The starting design is a 63-residue minibinder, two helices joined by a loop, modelled against the Holliday junction branch migration complex subunit RuvA from Thermotogota. All structures and binding effects described here are computed predictions, not measurements.

Target sequence: MLEGLEGVVKKINGNYVLIKAGFFTFGLNCPLSTVEKLKVGERCDFLTYMSFPQDKAPELFGFLTDEEFEVFSALIRVNKIGPKLALKILSGTTPGNLKALIASRNLEGLSHLPGLGKKTAERLVAEIGHLFETGIESGTLVPDDPRIEDAINALTSLGFDRRITIKTVSKVLKELPHIETGELIKEALKKIR

Starting binder: SKEKALKKLEKSFFKHFSKALKEYEELKKSGKASKEDLEILESYMRQMYKAFLEKKEKIKKSQ

Folding the sequences together gives this model.
């Protein structure tokens, strides 16, 4: 379950950020790209993930965008990729570029990222390569298909659940790859009801 | 072994969870913390329990 944490940035040390929320100060491990956007004294709203190492204190991880968190969440599903390695990978590129490398199964591009060797890149592609293909939940994470974005926005504006909408739109596109946006919305409406 | 790893994890969880619960109860008793502040600790403890369950399942499925 995703939890959020809103507070004031008190200190930044590398990828480690201290945030004051009410009476409490929490340490968050963040991607370096996230840290670069932060300033001490700034109020921020973080998406958080907690890791519970077997013989250490719990560790918190923090993100500013849904895209960062969704990519992080996918990475840590892969065997041999823990939360700290996932942060290292995210720090080496943008979330969009990383999704593109995974979706295209670009082993060479992946293996050049910090912390990823060839074996781990192969495992990553094998276990999560499908998550960022066009027309699935990651379809909102797949760049440059305006039909998907437009259809999802239209259907969620009508009150349909976002996850069901993404699934339905993706299914229609899989069956009808060249469908026009207006017709895509119509077909998705028939299936989503 | 899985049993040794699970026992170590449980001991670590109860140590850290008990510490957080003690801080929560002390703040609640003191009257200094708002309802919103107490909810932050409640959320933290809830996340810790979820993380514990997640790790426990990973250990059970290893090998």
């Amino acid at each position: 379950m995703l939890e959020g944490l809103e507070g004031v940035v008190k200190k930044i040390n590398g990828n480690y950020v201290l945030i004051k929320a009410g009476f409490f100060t929490f340490g968050l491990n963040c991607p370096l790209s996230t840290v670069e956007k932060l300033k001490v004294g700034e109020r921020c709203d973080f998406l958080t993930y907690m890791s519970f190492p077997q013989d250490k204190a719990p560790e918190l991880f923090g993100f500013l965008t849904d895209e960062e968190f969704e990519v992080f969440s996918a990475l840590i599903r892969v065997n041999k990729i823990g939360p700290k390695l996932a942060l290292k990978i995210l720090s080496g590129t943008t979330p969009g570029n990383l999704k593109a490398l995974i979706a295209s199964r670009n082993l060479e591009g992946l293996s050049h990222l910090p912390g990823l060797g060839k074996k781990t890149a192969e495992r990553l592609v094998a276990e999560i390569g499908h998550l960022f293909e066009t027309g699935i939940e990651s379809g909102t994470l797949v760049p440059d298909d305006p039909r998907i974005e437009d259809a999802i926005n239209a259907l969620t504006s009508l009150g349909f659940d976002r996850r069901i909408t993404i699934k339905t739109v993706s299914k229609v596109l899989k069956e009808l790859p060249h469908i026009e946006t207006g017709e895509l919305i119509k077909e998705a409406l028939k299936k989503i009801r | 072994s899985k049993e040794k790893a699970l026992k170590k994890l449980e001991k670590s969880f109860f140590k850290h969870f008990s510490k957080a619960l003690k801080e929560y109860e002390e703040l609640k008793k003191s009257g200094k913390a708002s309802k919103e502040d107490l909810e932050i600790l409640e959320s933290y403890m809830r996340q810790m329990y979820k993380a514990f369950l997640e790790k426990k399942e990973k250990i059970k499925k290893s090998q």

The binder's second helix lies across the target's strands, setting I40, L41, Y44 and M48 against a hydrophobic surface that includes target F24, F26 and M50. From the first helix, binder K8, F13 and H16 reach the target loop spanning F52 to P58. Changes always refer to the binder, and each mutant is built from and compared with the baseline, the best design so far.

Is the K32L, A33L, M48E, F52Y mutant predicted to strengthen or weaken binding?

Result: Predicted to weaken it greatly. The mutant cannot be placed reliably on the target. Binder M48 ordinarily rests against target M50, F52 and P58, so a charge in that oily site is a plausible cause, though no change is tested alone.

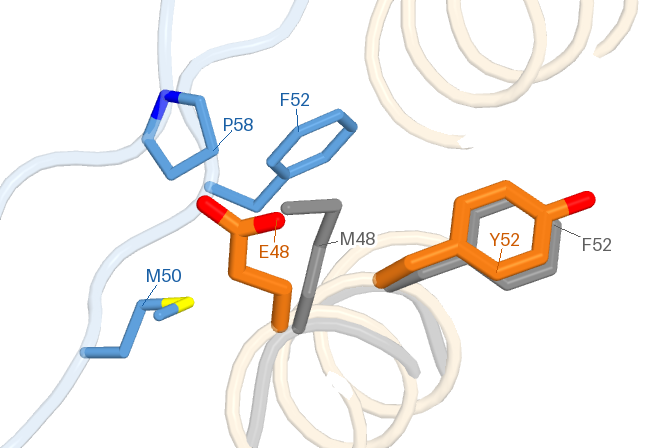
M48E and F52Y are overlaid on the earlier pose near target M50, F52 and P58, with old side chains gray, new ones orange and target residues blue. These views use one predicted model apiece and draw its polar contacts as dashes; the text goes by what most predictions agree on, which may be fewer bonds.

How is predicted binding affected by A33S, D37E, S43T and Q47I?

Result: Very negatively, and no dependable pose emerges. Isoleucine cannot reproduce the hydrogen bond from binder Q47 to target T48, but disturbed contacts with target F23 and E3 could also contribute.

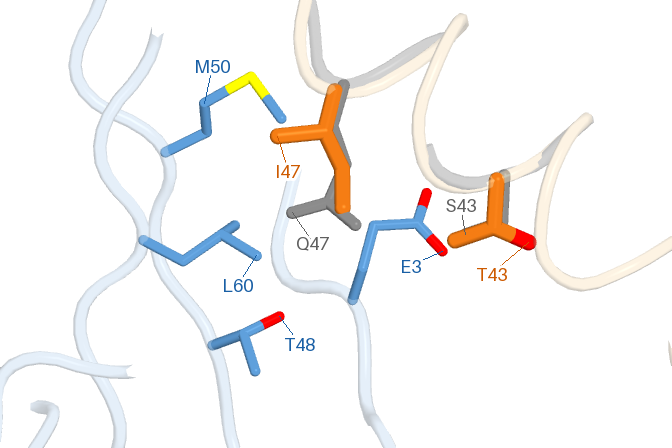
Q47I and S43T are overlaid on the earlier pose near target E3, T48 and M50.

Do K32F, D37N, L41V and S43H favour modelled binding or disfavour it?

Result: They strongly disfavour it, leaving the binder's position uncertain. In the baseline, binder D37 and L41 lie against target F23 and F24, and binder S43 hydrogen-bonds to target E3. A shorter valine or bulkier histidine may spoil that fit.

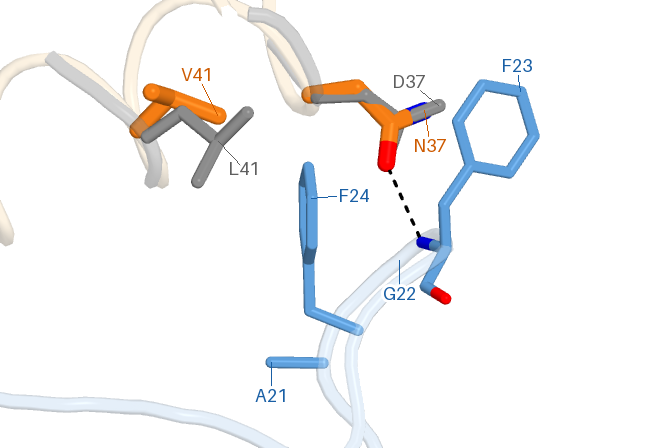
D37N and L41V are shown beside target F23 and F24.

Are H16Y and K55Q expected to harm or help the complex?

Result: To help it, and this mutant becomes the baseline. Binder Y16 keeps histidine's contacts with target A57 and P58 and adds target F52 and K56, suggesting that the larger ring covers the loop better. Binder position 55 only grazes the target before and after. The gain comes despite a lost salt bridge between binder K8 and target D55.

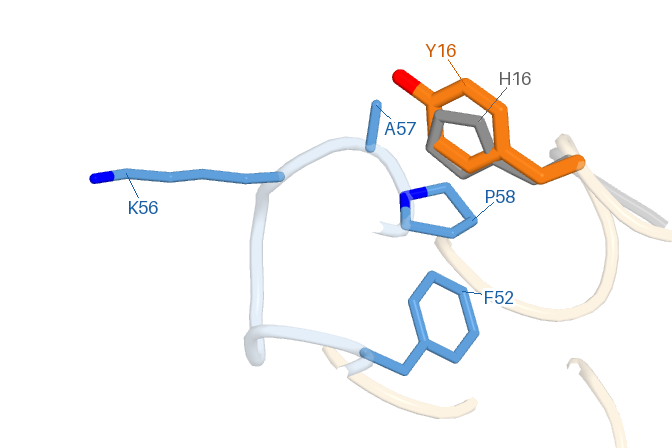
H16Y is shown with target F52, K56, A57 and P58.

Does the S12Q, E23L, Y44M, A51L mutant gain or lose predicted affinity, and why?

Result: It loses predicted affinity. Binder Q12 gains hydrogen bonds to the target loop's backbone, but binder position 44 gives up its ring and trades target M50 for L2. The bond from binder Q47 to target T48 also disappears, as does some packing on target F52 and P58. These losses may outweigh the new bonds.

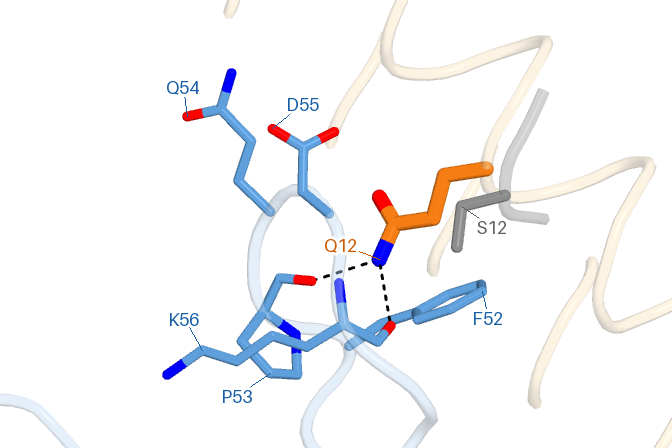
S12Q is shown beside target residues F52 to K56.

Claim: the S12N mutant and the baseline are predicted to bind about equally. True or false?

Result: False; the mutant is predicted to bind better and becomes the baseline. Where serine only brushes the loop from the first helix, asparagine packs against target F52, Q54 and D55 and hydrogen-bonds to the backbone of target P53, Q54 and K56. This lone change earns the credit, probably because its amide reaches backbone groups that serine cannot.

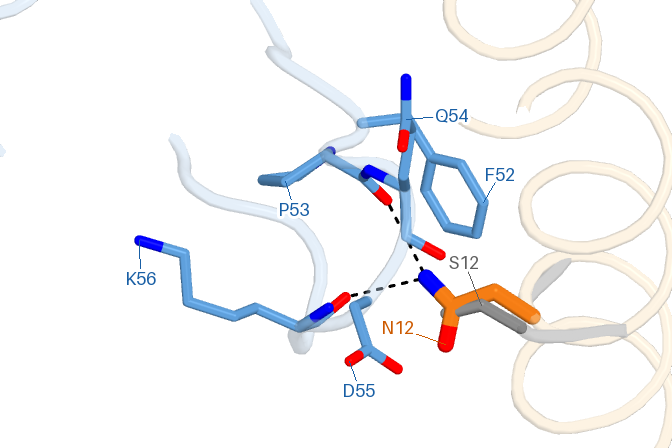
S12N is shown beside target residues F52 to K56.

Is the K8R, F13L, K32I, K50E mutant predicted to strengthen or weaken binding?

Result: Neither; predicted binding stays about the same, and the baseline stands. Binder position 8 switches from target D55 to Q54, while binder L13 still meets target F52. Added packing on target F23 and M1 may offset the loss of binder Y16's contact with target F52 and binder D37's bond to the target F23 backbone.

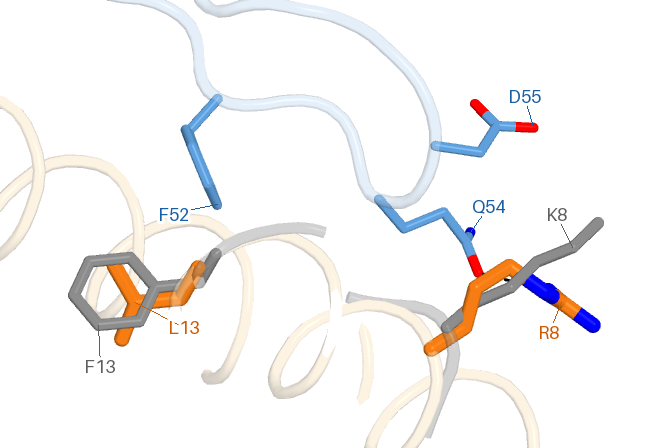
K8R and F13L are shown with target F52, Q54 and D55.

How is computed binding affected by L9F, K32G, D37A and I40R?

Result: Very negatively, with no trustworthy placement on the target. Binder I40 normally nestles among target A21, F24 and F26, a nonpolar patch that probably suits charged arginine poorly. Trimming binder D37 beside target F23 or enlarging binder L9 beside target F52 may add to the cost.

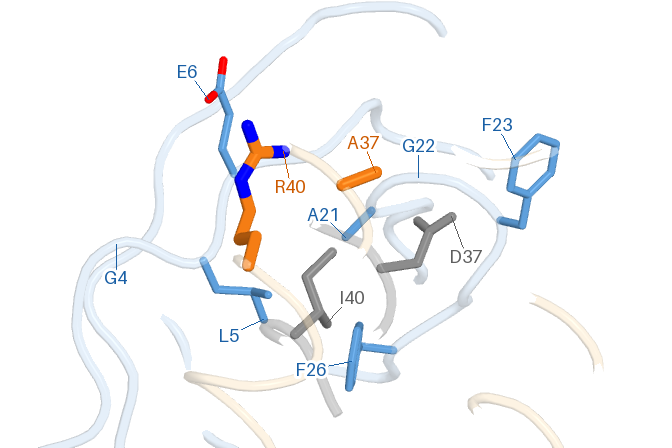
I40R and D37A are shown near target A21, F23 and F26.

Do K32E and K50H favour predicted binding or disfavour it?

Result: Neither, it seems, so they are not kept. Binder position 32, in the loop, stays at the fringe of target F23 despite its reversed charge. Binder position 50 swaps a hydrogen bond to the backbone of target M1 for packing on that residue, apparently an even trade.

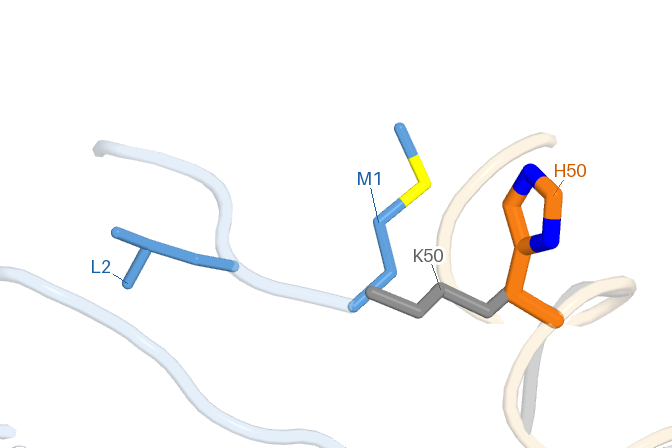
K50H is shown with target M1 and L2.

Are A5Y, Q47M, M48E and I59Q harmful or helpful to the modelled complex?

Result: Harmful. Binder Y5 gains packing on target Q54, but binder M47 lacks glutamine's hydrogen bond to target T48. Binder E48 still touches target M50 and F52, which likely means stripping water from a charge with little in return.

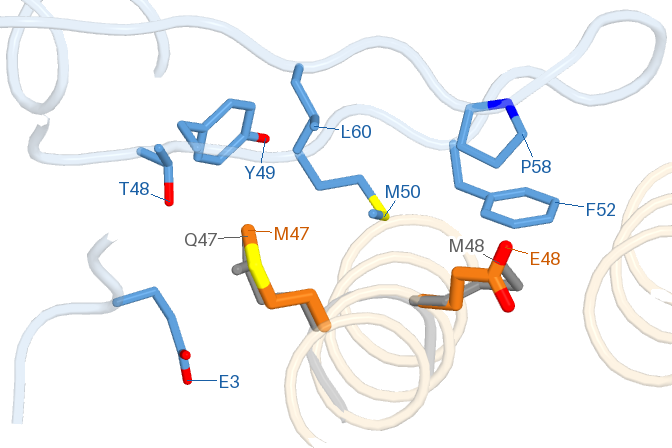
Q47M and M48E are shown with target E3, T48, M50 and F52.

Does the F14A, K50H, F52Y, Q55R mutant gain or lose predicted affinity, and why?

Result: It gains predicted affinity, and all four changes enter the baseline. Binder R55, on the second helix, hydrogen-bonds to target S51 and the backbone of target F52, which glutamine hardly reaches. That is the likeliest explanation, though it is not isolated. Binder H50 packs on target M1, binder Y52 remains marginal, and binder position 14 has no lasting contact either way.

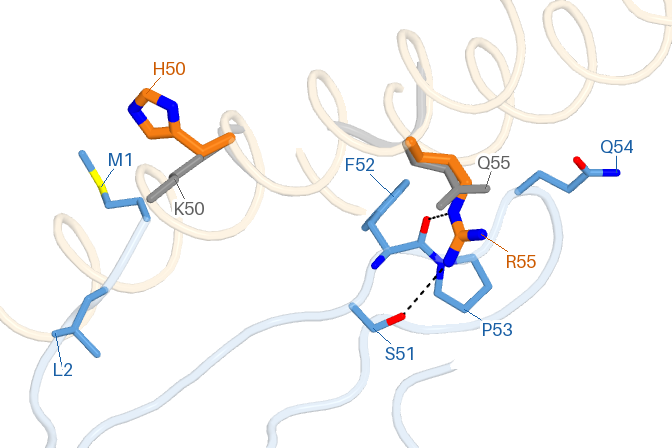
Q55R and K50H are shown with target M1, S51 and F52.

Claim: the M48Q, A51M mutant and the baseline are predicted to bind about equally. True or false?

Result: False; the mutant is predicted to bind far worse. Binder Q48 puts a polar amide against target M50, F52 and P58, while binder M51 meets target M50 but no longer F52. Binder L9 and N12 also lose target F52, and binder I40 loses target F24. Added polarity and bulk at the centre may be shifting the whole binder.

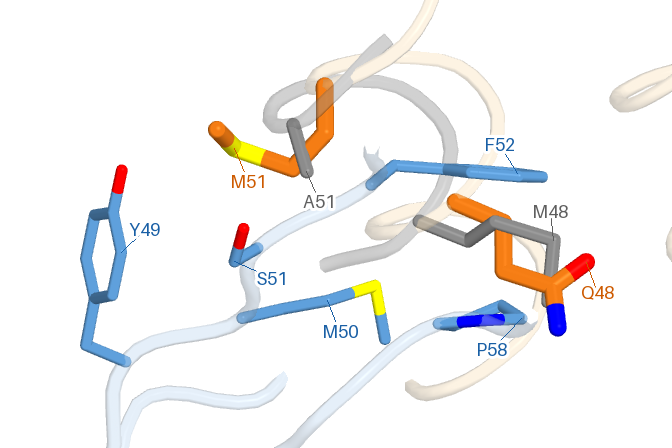
M48Q and A51M are shown with target M50, F52 and P58.

Is the D37V, L41W mutant predicted to strengthen or weaken binding?

Result: Predicted to weaken it. Binder V37 keeps target F23 and adds F24, and binder W41 rests on target F24 as leucine does. The contacts do not explain the decline.

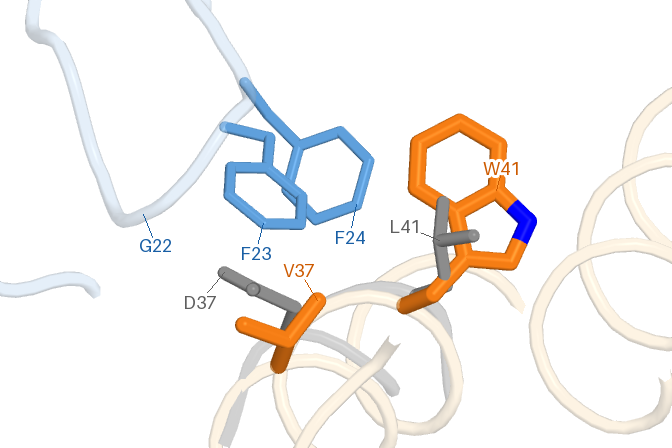
D37V and L41W are shown with target G22, F23 and F24.

How is predicted binding affected by L27I, K32D, A51L and E54L?

Result: It isn't, really, and the baseline stays. Binder I27 and D32 add packing on target F23, and binder L51 keeps alanine's partners, target M50 and F52. Binder position 54 loses its hydrogen bond and packing with target Y49. Together with shifts elsewhere, the gains and losses appear to cancel.

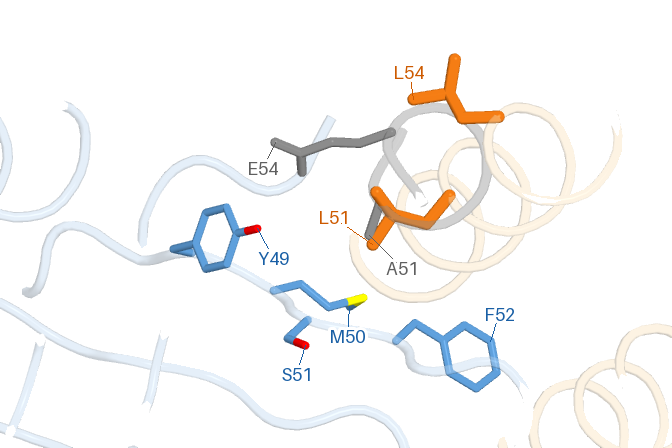
A51L and E54L are shown with target Y49, M50 and F52.

Do A5G, L9F, N12D and R46K favour modelled binding or disfavour it?

Result: They strongly disfavour it. Binder D12 loses asparagine's bonds to the loop backbone and brings a negative charge close to target D55, so repulsion is a likely contributor. Binder R55 also loses its bond to target S51, and glycine may loosen the first helix. A restored salt bridge from binder K8 to target D55 does not compensate.

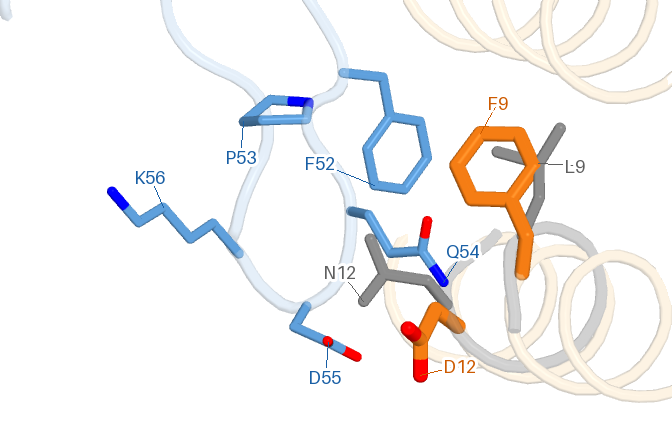
N12D and L9F are shown beside target residues F52 to K56.

The best design overall carries S12N, F14A, H16Y, K50H, F52Y and K55R, the last by way of glutamine. It is predicted to bind far better than the start, with a confidently modelled interface.

Final binder: SKEKALKKLEKNFAKYFSKALKEYEELKKSGKASKEDLEILESYMRQMYHAYLERKEKIKKSQ

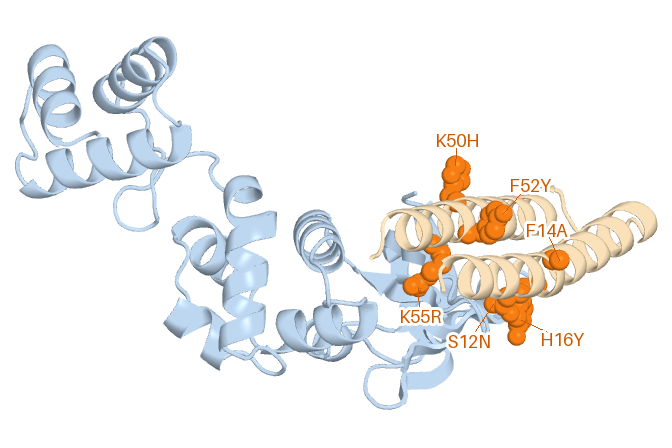
The final complex shows the target in pale blue and the binder in pale orange, with side chains that differ from the start as orange spheres.

Against this target, the predictions favour a hydrophobic second-helix face, with binder I40, L41, Y44 and M48 covering target F24, F26, M50 and F52. Around it they favour well-placed hydrogen bonds: binder N12 to the loop backbone, Q47 to target T48, and R55 to target S51 and the F52 backbone. A tyrosine at binder position 16 appears to suit the loop, while position 32 tolerates varied side chains. Only the asparagine is supported by a change made alone.

The predictions argue against charge or polarity at binder positions 40 and 48, an acid at 12, and a nonpolar residue at 47. Every mutant altering binder D37 or L41 also fares worse, although other changes always accompany these, so both are best retained.